# Minibinder variants against a bacterial carrier domain-containing protein

The target was a carrier domain-containing protein from bacteria.

Target sequence: MTTEQLETEILSAFREVLRKPDLTADDDFFSVGGDSLLAVEVSYTISESLGQEVDPLIVYVNPTATSCASAVAEATTGDQDGRDPHAR

Starting binder sequence: SPVLDLAKNAFPIFKKIIKDFKKRVKTIDNKALKKAFKRLKKAFSDFEEILNKVKNGESDDMEELYENYLIVYFGVKIFERFLEQVEAAQ

Computed backbone of the complex, before any changes:
């Protein structure tokens, strides 16, 4: 997936979990009503949408859809379309 | 109430953990970590507020109490991981 595609999916998850359909990709998850419990919930929603595990810590450290997408992209680009032999 | 008992028992534990985090954060120059710690302190303050209201009979909203307990519980767990990563990078 491209970073732009990741951002779209993450923003959709933010909007759904926070029940705020008007959020933009630059809105800080915690500034617009998010919290640590919702960060766990939204990481699960993102994981299901992307078909890969997304750690709540990523949302916690990168709280905008834009920054979160960049962080997710960097995590998966490190694997380079291959699987980590240790992560099977 | 099982929720009230849970929250009352958890409060001093959370307070002690957050006190330890405050000490460790004080020696670290990391803007994102300090911002996250402010969020955790706010969550703890909100939890303390609803806990006190329920204890004093000013609220009977056990759902709000449980939700705030969970916010602090997960906040502590996630923040500890962030703190440990930043400490290891020093």
């Amino acid at each position: 997936m491209t970073t732009e595609q990741l951002e779209t999916e993450i923003l959709s998850a933010f909007r759904e979990v926070l029940r705020k359909p008007d959020l933009t990709a630059d809105d800080d998850f915690f500034s617009v009503g998010g919290d640590s419990l919702l960060a766990v919930e939204v990481s699960y929603t993102i994981s299901e949408s992307l078909g890969q595990e997304v750690d709540p810590l990523i949302v916690y450290v990168n709280p905008t859809a834009t920054s979160c997408a960049s962080a997710v992209a960097e995590a998966t680009t490190g694997d380079q379309d291959g699987r980590d032999p240790h992560a099977r | 109430s099982p929720v009230l008992d849970l929250a009352k028992n958890a409060f001093p534990i959370f307070k002690k953990i957050i006190k330890d985090f405050k000490k460790r954060v004080k020696t670290i120059d990391n803007k994102a970590l300090k911002k996250a710690f402010k969020r955790l302190k706010k969550a703890f303050s909100d939890f303390e507020e609803i806990l006190n209201k329920v204890k004093n009979g000013e609220s009977d909203d056990m759902e709000e109490l449980y939700e705030n307990y969970l916010i602090v519980y997960f906040g502590v767990k996630i923040f500890e991981r962030f703190l440990e990563q930043v400490e290891a990078a020093q």

All structures and binding changes come from computed predictions of each variant's interface, not from measurements.

## Binder helix 3 along target S36, L37 and L57

The first design swapped E to M at position 67, in binder helix 3, and underperformed the start in silico. E67 had only grazed target L37, whereas M67 rested against it, and binder I71 and G75 gained backbone hydrogen bonds to target S36. These added contacts did not explain the decline, and E67 was kept.

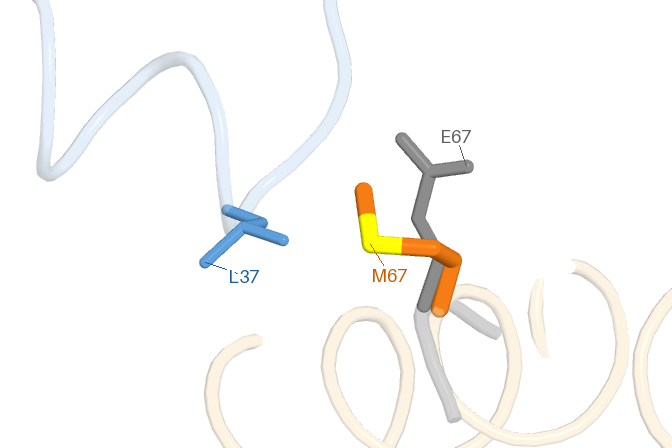
E to M at position 67 beside target L37, with the old side chain in gray, the new one in orange and target residues in blue. Throughout, dashed lines are the polar contacts of just the one model drawn; a bond that most other predictions lack is treated as absent in the text.

Swapping G to Q at position 75, in the same helix, had a strongly negative predicted effect. G75 lay in light contact with target S36 and Y60, and with glutamine there the binder could not be placed reliably. Glycine has no side chain, so it may have allowed a close approach that a larger residue obstructed.

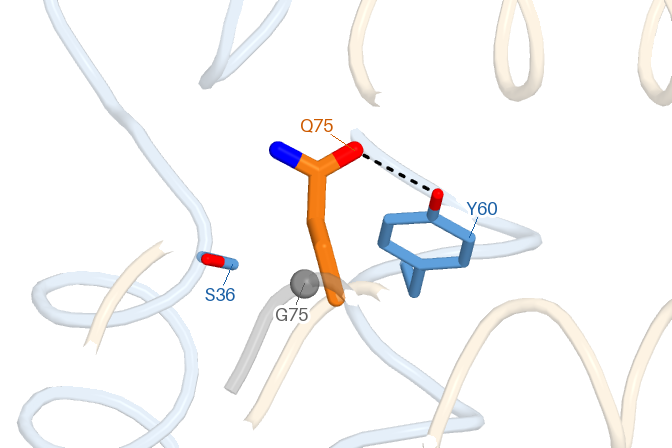
G to Q at position 75, with target S36 and Y60.

With Q to M at position 85, late in helix 3, the design was expected to be a stronger binder than the start. Q85 had brushed target L57, and M85 brushed both L57 and V61. Although these contacts were marginal, a nonpolar side chain plausibly suited this hydrophobic pair better than an amide did. M85 was carried forward.

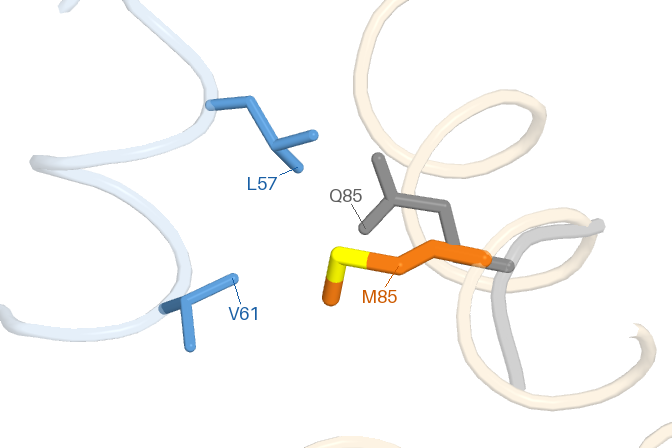
Q to M at position 85, with target L57 and V61.

The next design, G to T at position 75, underperformed the best design so far by a wide margin in silico. Where glycine had skimmed target S36 and Y60, threonine formed a hydrogen bond to S36. However, binder L70 lost its packing against target L37, and binder F74 against target S36 and V40. As with glutamine, added bulk seemed to disturb the fit, so G75 stayed.

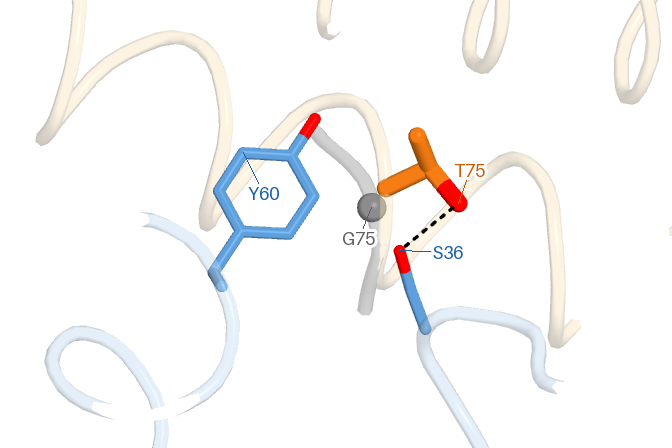
G to T at position 75, with target S36 and Y60.

## Binder positions 43 and 74 around target S36

The predicted effect of A to E at position 43, in helix 2, was positive. Alanine had made no lasting contact, while glutamate formed hydrogen bonds to both the backbone and the side chain of target S36. A carboxylate is a good acceptor for backbone NH and hydroxyl groups, and these bonds probably outweighed the packing that binder F74 lost against the same serine. E43 joined M85 in the best design so far.

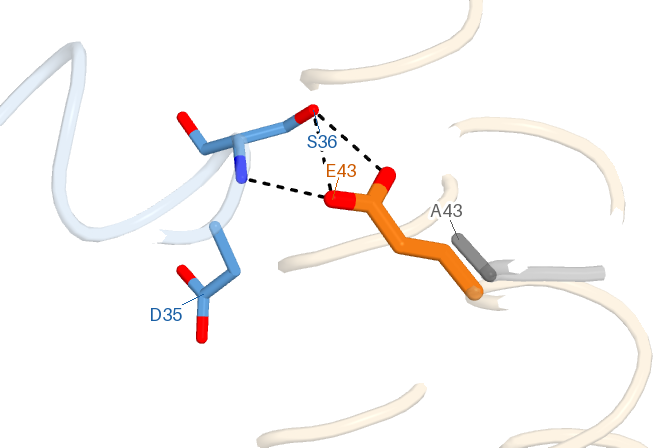
A to E at position 43, with target D35 and S36.

Swapping F to Y at position 74, in helix 3, left predicted binding essentially unchanged. Either ring lay against target L37 and V40, and the added hydroxyl found no hydrogen-bond partner on the target. F74 was retained.

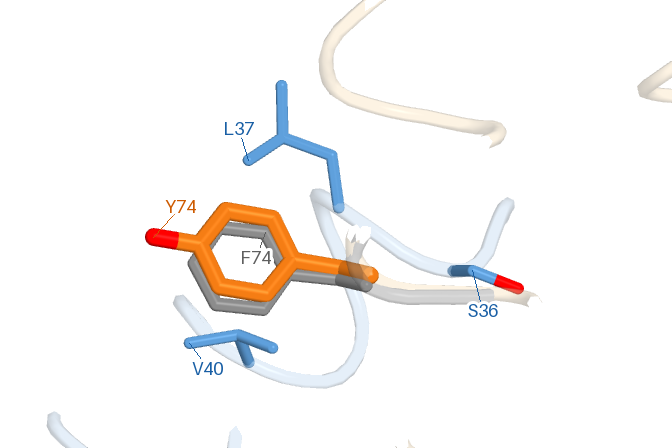
F to Y at position 74, with target S36, L37 and V40.

A design with E to N at position 43 was expected to be a much weaker binder than the best design so far. The hydrogen bonds to target S36 disappeared, and N43 held no stable contact, although binder F74 settled back against that serine. Asparagine is shorter than glutamate and uncharged, and both differences may have mattered.

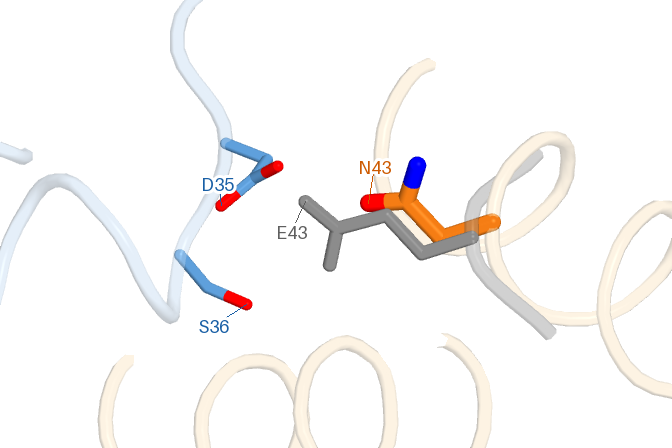
E to N at position 43, with target D35 and S36.

For E to S at position 43, the predicted effect was negative. Serine likewise gave up the bonds to target S36, presumably for lack of reach and charge, and binder F74 again recovered its contact there. The contacts did not show why serine cost less than asparagine. E43 remained in place.

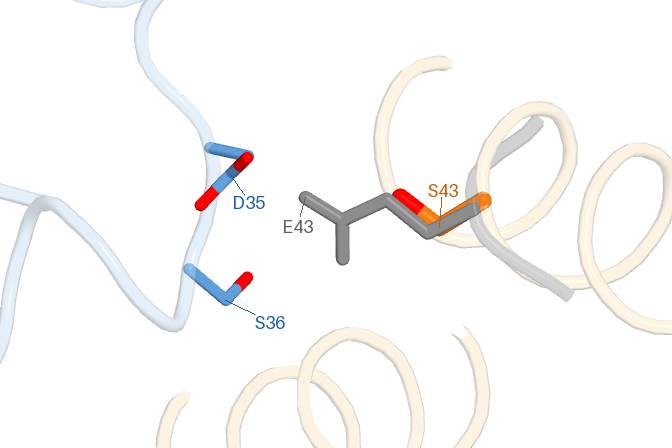
E to S at position 43, with target D35 and S36.

## The target's L57, Y60 and V61 patch, and binder helix 1

The design with F to L at position 82, in helix 3, roughly matched the best design so far in silico. F82 had covered target L57, Y60 and V61, while the smaller leucine reached only L57 and Y60. That much hydrophobic contact appeared sufficient, but the swap offered no advantage and was not kept.

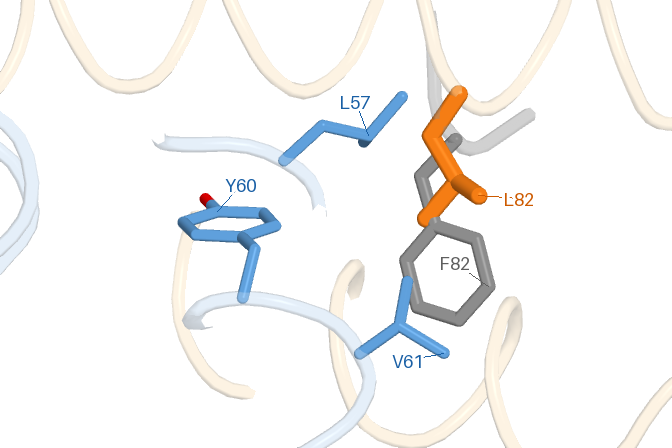
F to L at position 82, with target L57, Y60 and V61.

In helix 1, swapping K to E at position 22 had a neutral predicted effect. Neither residue engaged the target consistently, which probably explained why even a charge reversal made so little difference. K22 stayed.

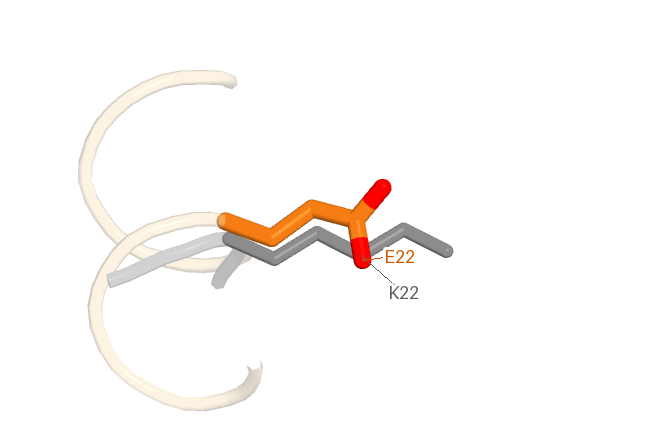
K to E at position 22, with no target residue near enough to be drawn.

With F to M at position 82, binding was expected to be about as strong as before. The flexible methionine preserved the ring's contacts with target L57, Y60 and V61. Together with the leucine design, this suggested that a sizeable nonpolar side chain served here whether or not it was aromatic. F82 was kept.

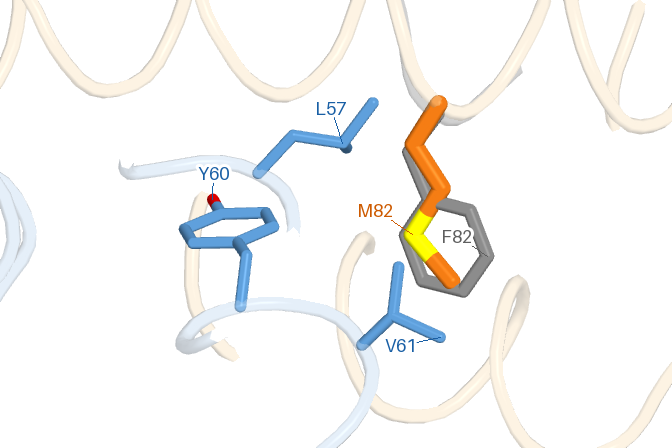
F to M at position 82, with target L57, Y60 and V61.

Swapping I to L at position 78, in helix 3, gave a design that outperformed the best design so far in silico. Leucine kept isoleucine's contacts with target L57 and Y60 and added P56. Nearby, binder M85 came to rest firmly against target V61, while binder F82 lost its packing against target L57. The two isomers branch at different carbons, so the gain probably came from a better match in shape to this patch. L78 was carried forward with E43 and M85.

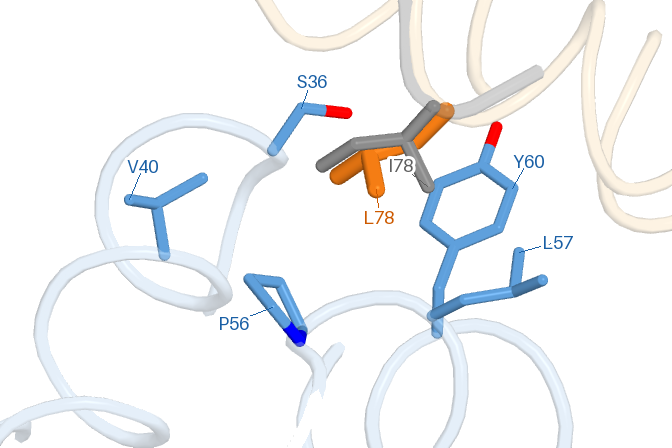
I to L at position 78, with target S36, V40, P56, L57 and Y60.

## The target surface from F30 to V40

Tried again with binder L78 present, F to Y at position 74 made no appreciable difference to predicted binding. Tyrosine once more reproduced phenylalanine's contacts with target L37 and V40, suggesting that their shared ring did the work. F74 remained.

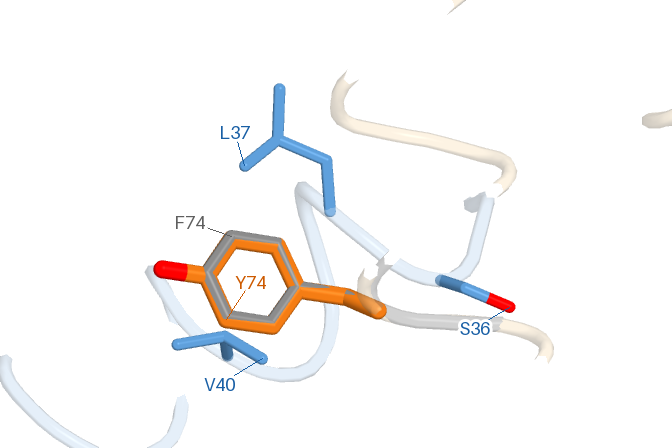
F to Y at position 74, shown with target S36, L37 and V40.

The swap of R to W at position 39, in helix 2, had a large negative predicted effect. R39 had leaned against target F30, whereas the tryptophan design yielded no dependable binding arrangement. A broad, rigid indole may not have fitted where the slender, flexible arginine did, though there were no reliable new contacts to confirm this. R39 was retained.

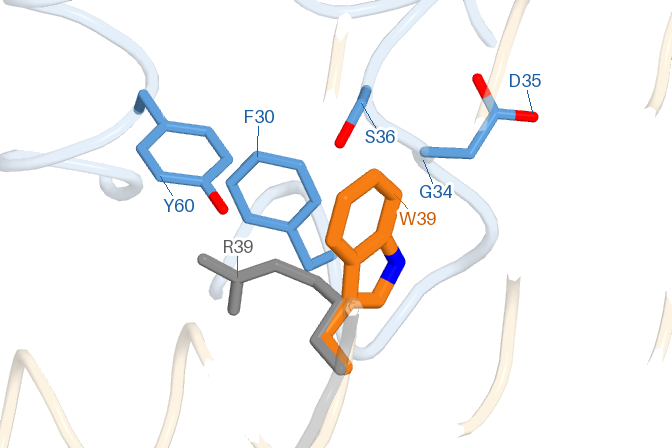
R to W at position 39, laid onto the earlier design's pose, with target F30, G34, D35, S36 and Y60.

A design carrying E to D at position 43 performed on a par with the best design so far in silico. The shorter aspartate only grazed target S36, without glutamate's hydrogen bonds. Because the neutral alanine, asparagine and serine had all fared worse than glutamate, negative charge may have mattered more than those particular bonds, although the earlier comparisons were made without binder L78. E43 was kept.

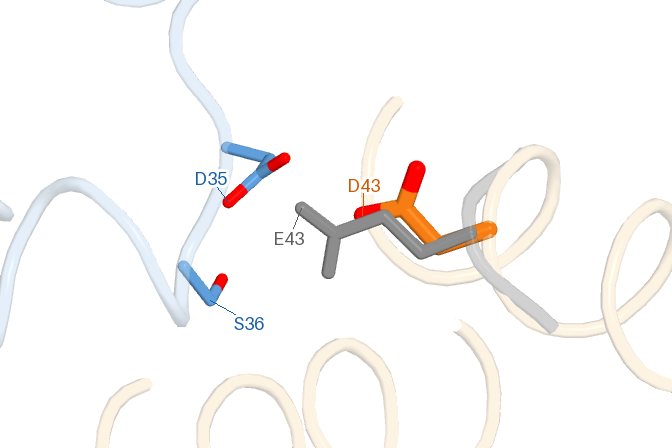
E to D at position 43, with target D35 and S36.

Swapping L to A at position 70, in helix 3, left expected binding about the same. Leucine had sat against target L37, which alanine's methyl group scarcely reached. That contact therefore appeared to contribute little by itself, and the swap was not carried forward.

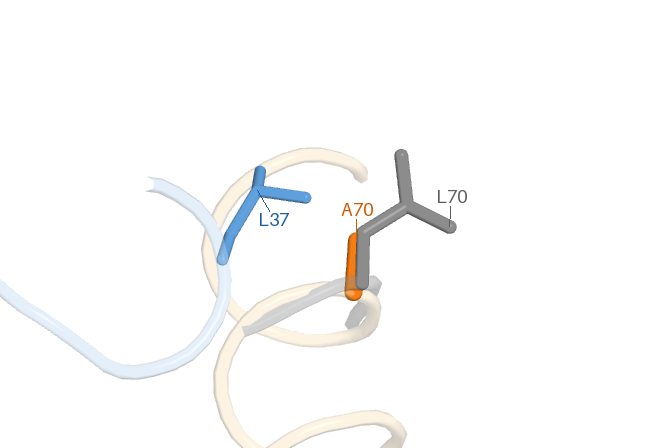
L to A at position 70, with target L37.

## The whole interface

The best design overall combined A to E at position 43, I to L at position 78 and Q to M at position 85. It was expected to be a much stronger binder than the start, and its interface was predicted with confidence.

Final binder sequence: SPVLDLAKNAFPIFKKIIKDFKKRVKTIDNKALKKAFKRLKKEFSDFEEILNKVKNGESDDMEELYENYLIVYFGVKLFERFLEMVEAAQ

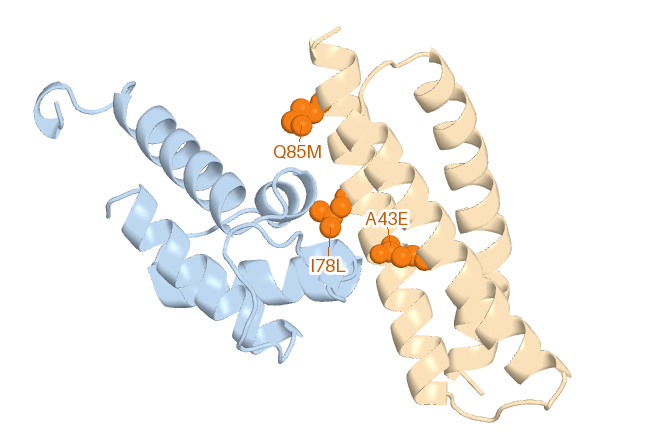
The final complex, with the target in pale blue, the binder in pale orange and the side chains that differ from the start as orange spheres.

The predictions favored well-fitted nonpolar side chains over the target's P56, L57, Y60 and V61. On the binder, that meant leucine rather than isoleucine at 78 and methionine rather than glutamine at 85, while position 82 accepted F, L or M. Binder A36 and F79 also lay against target Y60, and salt bridges joined binder K35 to target D28 and binder R81 to target D55, but these positions were never varied.

Around target S36, the predictions favored an acidic residue at binder position 43, with glutamate supplying hydrogen bonds and aspartate doing about as well. Either F or Y at binder position 74 suited target L37 and V40. Binder I71, also unvaried, contacted target D35 and L37, while binder position 70 tolerated alanine.

The swaps to avoid were a neutral residue at 43, methionine at 67, tryptophan in place of the arginine at 39 that met target F30, and added bulk at 75, where both replacements for glycine were very costly. Extra contacts alone did not ensure a gain: the predictions favored an acidic side chain by target S36, close hydrophobic packing around target L57 and Y60, and room for helix 3 to sit near the target.